Q: The target is a Phage-Barnase-EndoU-ColicinE5/D-RelE like nuclease 2 domain-containing protein, or one domain of it: MELEEPVLKILRKKYQPSSFIETHCNRYDMAFKTDKEGDAIVLVLGRKDDTGHIKGERFTRRLRQMANGRIVKEYWEHKGKAS

The starting design is a 94-residue minibinder: NSPDLRLVFNLLRKLAKGIDLKSEKDLKKFLHKHHKIETIAILYVDSDPENKETWKKIAKKMDKARKKMKGKSLKKVEKIFLDFVKSVFEEFEN

The predicted pose of the binder on its target:
């Protein structure tokens, strides 16, 4: 499962360091945590039910070294259901 | 010992200390706070790997408590939540 570009655009922004942020994108509800540089590192993406609980999927930000070790590529790894 | 675990324990303690559900409006505000804390615990499963199993257990207990509260009277919601918080502290705060 891959994240759509509008979601990725939100995750690429710089945010308050070490924070929990809730927002929405089109029909999705998003909750994510930022690291001490203000970069998003973990995400729950789904839809809020009528109690405000997000039923959705977990993702983590990963860095992958390409061949030769010089190119680093960011991607979001799907970790399964949030609950 | 973990600062992140202490943060969540303090959030649960504050929510438990202030619980006094007298209306459906109170219930909705409370459920929203429970959900926020639950989501924080879920995010820590992947962002705090040294405590991953503890975070999984906390998130599971919160999920179970939320499901038990559904459709219950305000007094029963308070009891279910307070029992859940007691269970978390007895298991993890020692």
């Amino acid at each position: 499962m891959e994240l759509e570009e509008p979601v990725l655009k939100i995750l690429r922004k710089k945010y308050q360091p070490s924070s929990f942020i809730e927002t929405h994108c089109n029909r999705y509800d998003m909750a994510f945590k930022t690291d001490k540089e203000g970069d998003a590192i973990v995400l729950v993406l789904g839809r809020k039910d009528d109690t405000g609980h997000i039923k959705g999927e977990r993702f983590t930000r990963r860095l992958r070294q390409m061949a030769n070790g010089r190119i680093v590529k960011e991607y979001w790894e799907h970790k399964g259901k949030a609950s | 010992n973990s600062p992140d675990l202490r943060l969540v324990f303090n959030l649960l303690r504050k929510l438990a200390k202030g619980i006094d559900l007298k209306s459906e409006k109170d219930l909705k505000k409370f459920l929203h706070k429970h959900h926020k804390i639950e989501t924080i615990a879920i995010l820590y499963v992947d962002s705090d790997p040294e405590n991953k199993e503890t975070w999984k257990k906390i998130a599971k207990k919160m999920d179970k408590a939320r499901k038990k509260m559904k459709g219950k009277s305000l007094k029963k919601v308070e009891k279910i939540f307070l029992d859940f918080v007691k269970s978390v502290f007895e298991e993890f705060e020692n």

Where do the two meet?

A: The binder's second helix lies across target strands carrying F20, V42, V44 and R58. Binder helices 2 and 3 also reach target H53, beside the loop holding D50 and T51. All structures and outcomes here are computed predictions, with no laboratory measurement behind them.

Q: Each trial compares a binder mutation with the parent sequence, the best design so far. Would K68R, in helix 3, mature affinity?

A: No, predicted affinity stays flat. Neither lysine nor arginine keeps steady contact with the target, and the positive charge is preserved.

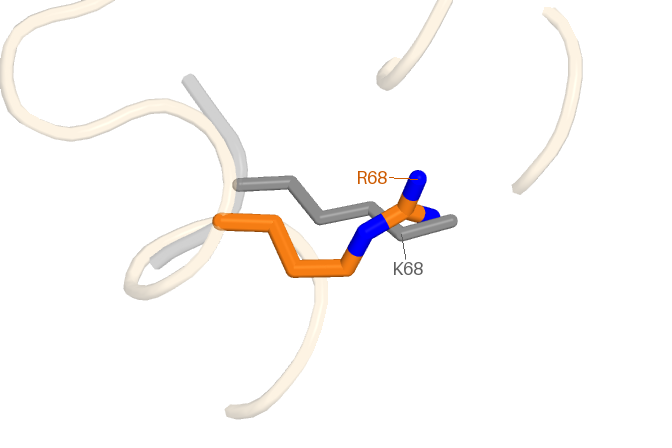
K68R has the old side chain in gray and the new in orange, with no target residue (blue in close-ups) near enough to draw. Here and below, any dashes link polar atoms that lie close in one sampled model; the description keeps to bonds found in a majority of the models.

Q: Could D46S, in helix 2, boost binding?

A: No, it is predicted to reduce binding sharply. D46 forms a salt bridge with target R58 and rests against target T60. The serine variant cannot be placed reliably on the target, plausibly because a neutral hydroxyl cannot replace that charge pairing.

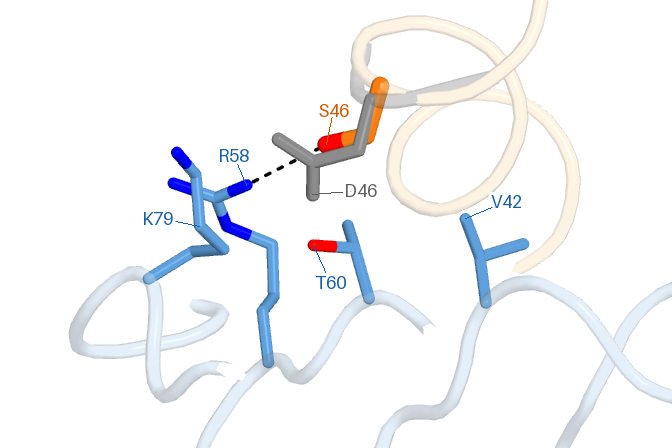
D46S is shown with target V42, R58, T60 and K79.

Q: What happens to binding with I42A, in the same helix?

A: Modelled binding drops steeply. I42 packs against target R58 and A82, whereas alanine reaches only A82. Other contacts shift too: binder H35 loses its hydrogen bond to the target G52 backbone, and binder Y44 leaves target F20. A new salt bridge from binder D4 to target K33 apparently cannot compensate.

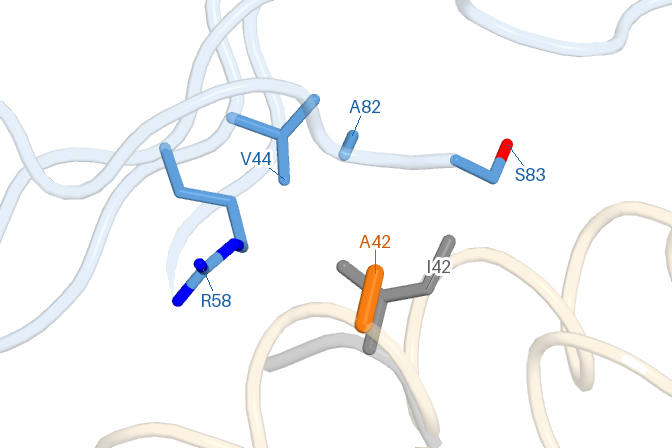
I42A is shown with target V44, R58, A82 and S83.

Q: Is H35Y, earlier in helix 2, affinity-enhancing, affinity-reducing or neutral?

A: Strongly affinity-reducing, in the prediction. H35 hydrogen-bonds to the backbone of target G52 and H53 and also contacts target I54. Tyrosine leaves the binder's placement uncertain, perhaps because its larger ring cannot fit so close to the target backbone.

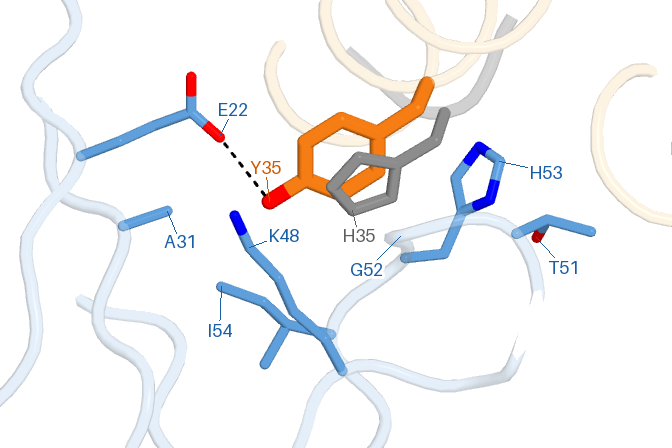
H35Y appears among target residues including T51, G52, H53 and I54.

Q: Would S47N, near the end of helix 2, count as affinity-maturing?

A: No, it greatly erodes predicted affinity. S47 sits against target V42. Asparagine keeps that contact and adds target K33, but binder R66 loses its hydrogen bond to target H53, and binder H35 leaves target I54. The extra bulk may nudge the binder out of position.

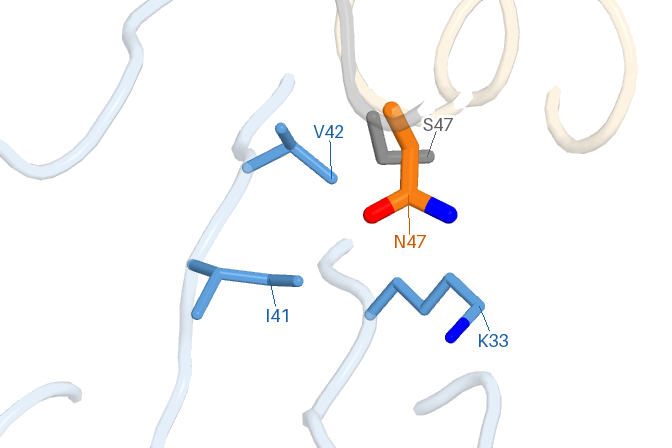
S47N is shown with target K33, I41 and V42.

Q: Could R66Q, in helix 3, strengthen binding?

A: No, binding is expected to weaken. R66 both hydrogen-bonds to target H53 and lies against it. The shorter glutamine bonds to target T51 instead, which seems a poor exchange.

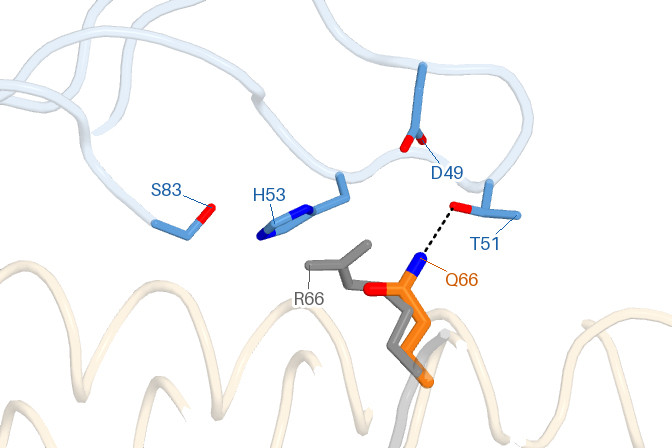
R66Q is shown with target D49, T51, H53 and S83.

Q: What happens with L7F, in helix 1?

A: Predicted binding goes up, and this variant becomes the parent sequence. L7 has no lasting target contact, while phenylalanine just grazes target F20. The ring may extend the hydrophobic surface there, though so faint a contact does not fully explain the gain.

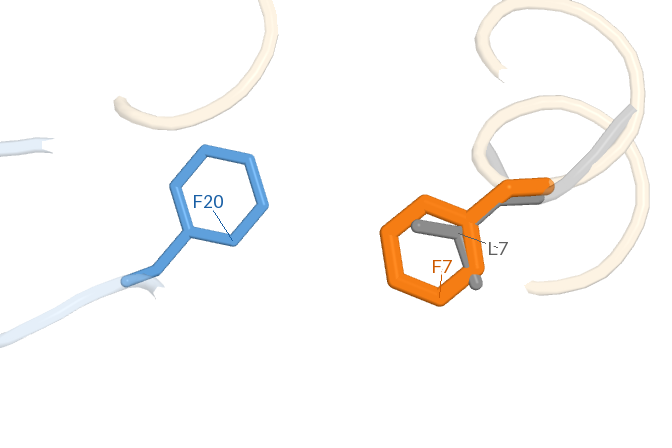
L7F is shown with target F20.

Q: How would you classify H35N?

A: As affinity-enhancing in the prediction, so it joins L7F in the parent sequence. With F7 present, H35 hydrogen-bonds to target T51 and contacts target T51, G52 and H53. Asparagine keeps a bond to T51, adds one to its backbone and stays against H53.

Nearby, binder H32 gains a hydrogen bond to the target D50 backbone and contact with T51, while binder E38 leaves H53. The compact amide may let the helix settle closer to this loop.

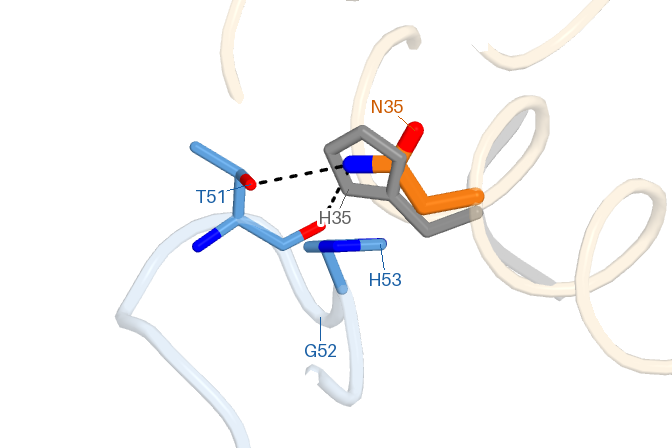
H35N is shown with target T51, G52 and H53.

Q: Would I42V mature affinity?

A: No, computed affinity stays about the same, so I42 remains. Valine keeps isoleucine's contacts with target R58 and A82. Set beside alanine, this suggests that the position needs enough hydrophobic bulk to reach R58, and that valine suffices.

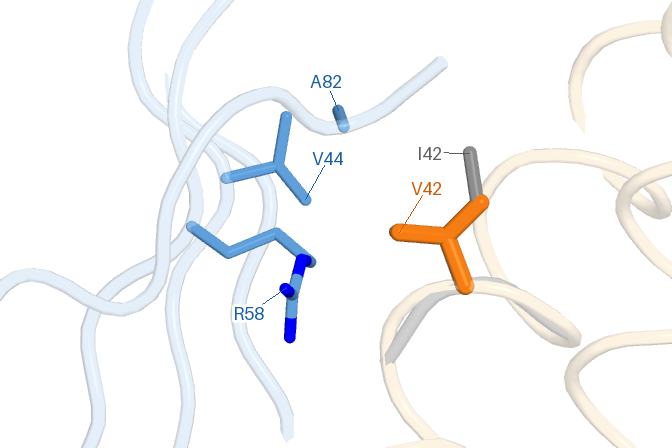
I42V is shown with target V44, R58 and A82.

Q: Could D63E, in helix 3, boost binding?

A: No, modelled binding stays level. Both acidic side chains only brush target S83, so the added length finds no new partner.

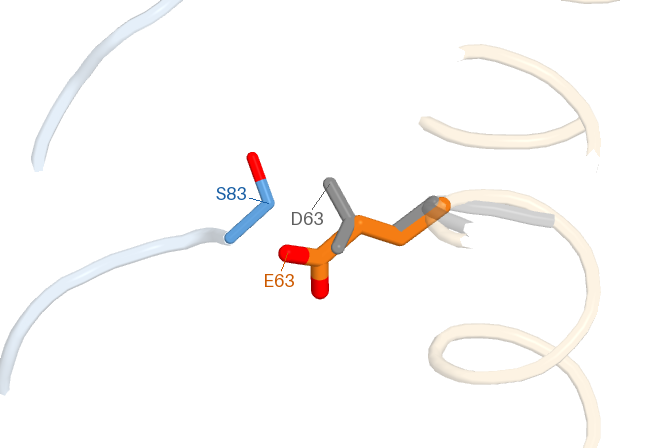
D63E is shown with target S83.

Q: What happens to binding in the R66S variant?

A: It is predicted to go down. Serine gives up arginine's hydrogen bond and packing with target H53 and makes no steady contact in return. As with glutamine, the likely problem is insufficient reach to H53, although both also remove a positive charge.

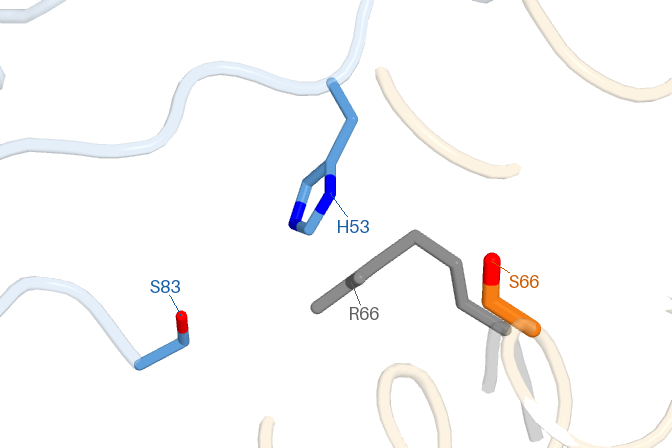
R66S is shown with target H53 and S83.

Q: Is I40Y, in helix 2, enhancing, reducing or neutral?

A: Neutral for predicted affinity. Isoleucine and tyrosine both lie against target F20, and the aromatic ring appears to offer no advantage over the branched chain.

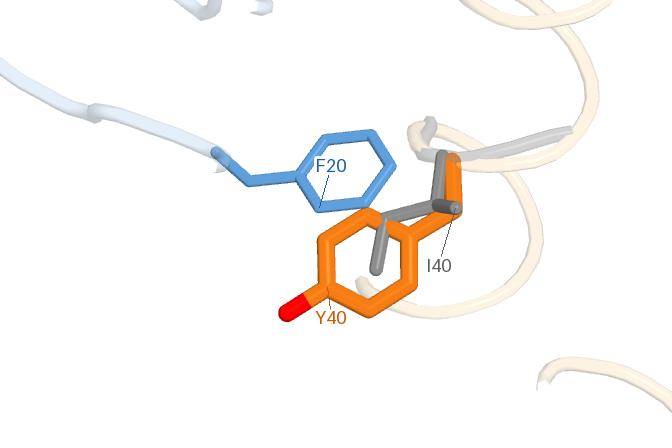
I40Y is shown with target F20.

Q: Would L43F, a turn further along, be an affinity-maturing change?

A: No, it erodes computed affinity. Binder L43 nestles among target F20, A31, F32, V42, L43 and V44. Phenylalanine keeps these neighbours and adds target K33, but binder S47 loses contact with target V42. Leucine probably fills this hydrophobic patch already, so a larger ring may lift the helix end.

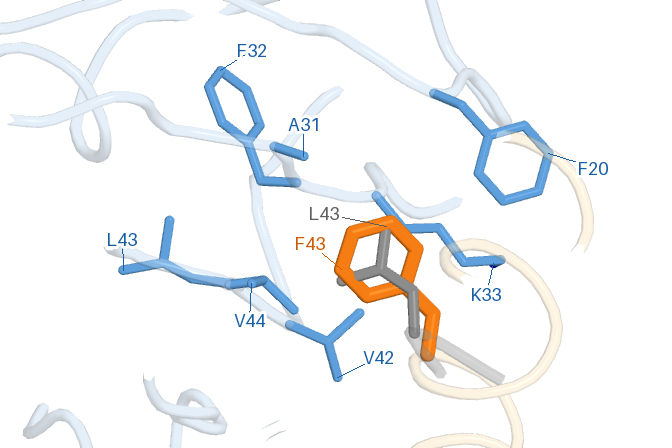
Binder L43F is shown with target F20, A31, F32, K33, V42, L43 and V44.

Q: Could N35Q improve binding?

A: No, it is expected to reduce binding. Glutamine loses asparagine's hydrogen bonds to target T51 and contact with target H53, resting on target G52 instead. Binder L31 and H32 lose their hold on the target's D50–T51 loop, although binder E38 picks up H53 and binder R66 picks up T51. The same amide on a longer chain seems to spoil the spacing.

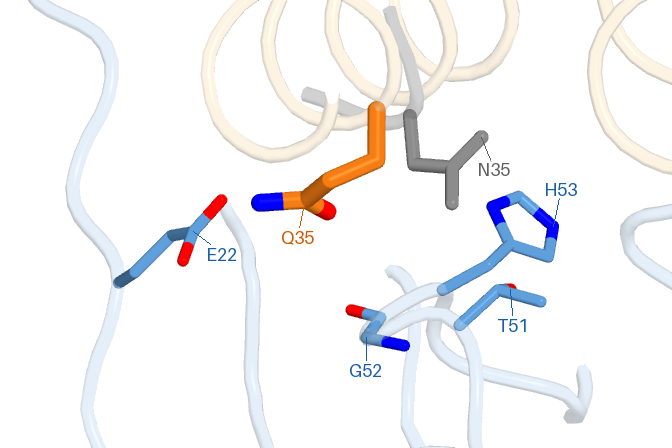
N35Q is shown with target E22, T51, G52 and H53.

Q: What does Y44L, in helix 2, do to binding?

A: Predicted binding stays put. Leucine contacts target F20 and K33 just as tyrosine does, suggesting that neither the ring nor its hydroxyl is essential.

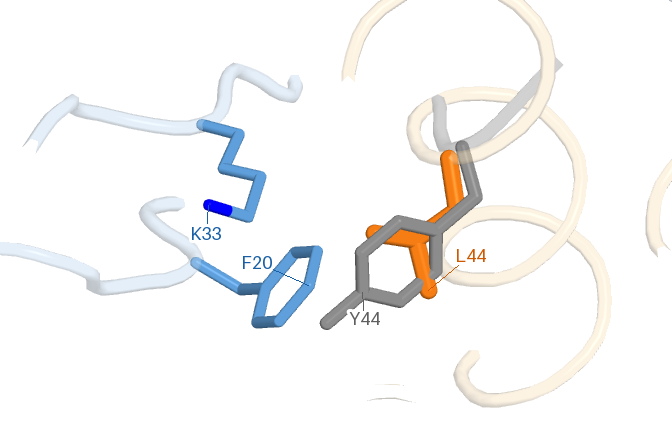
Y44L is shown with target F20 and K33.

Q: How would you classify K28L, early in helix 2?

A: As neutral for modelled affinity. Lysine lies against target D50, while leucine touches target T51. One loop contact replaces another, with no salt bridge at stake in the predicted structure.

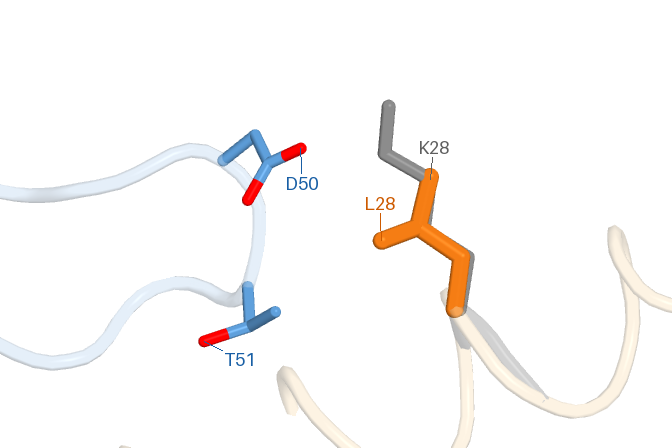
K28L is shown with target D50 and T51.

Q: Which design comes out best overall?

A: The one carrying L7F and H35N. It ranks far above the start, with a confidently predicted interface: NSPDLRFVFNLLRKLAKGIDLKSEKDLKKFLHKHNKIETIAILYVDSDPENKETWKKIAKKMDKARKKMKGKSLKKVEKIFLDFVKSVFEEFEN

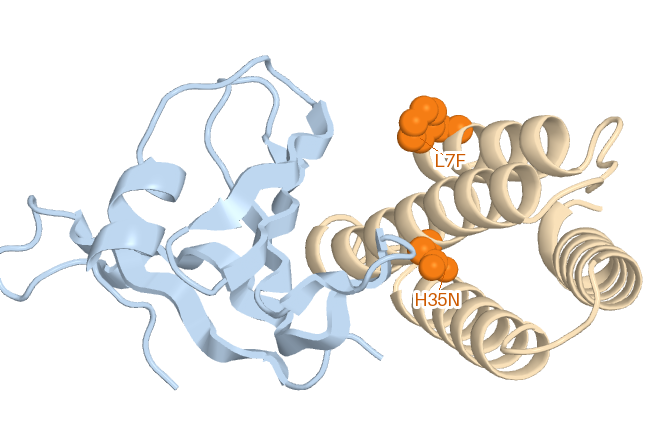
The final complex shows the target in pale blue and the binder in pale orange, with the L7F and H35N side chains as orange spheres.

Q: What does this target want from a binder?

A: The predictions favor a helix that combines hydrophobic packing with well-placed polar groups. Binder L43 fills the hydrophobic patch on the target strands, D46 pairs with target R58, and isoleucine or valine at binder position 42 packs against that same arginine. A small serine at binder position 47 suits the space beside target V42.

Near the target loop, they favor asparagine at binder position 35 to bond with target T51, supported by binder H32, and arginine at binder position 66 to reach target H53. Around target F20 there is more freedom: binder position 40 accepts isoleucine or tyrosine, 44 accepts tyrosine or leucine, and 7 does better with phenylalanine than leucine.

The changes they disfavor in the binder are losing the acid at 46, trimming 42 to alanine, shortening 66, enlarging 43 or 47, and putting anything longer than asparagine at 35.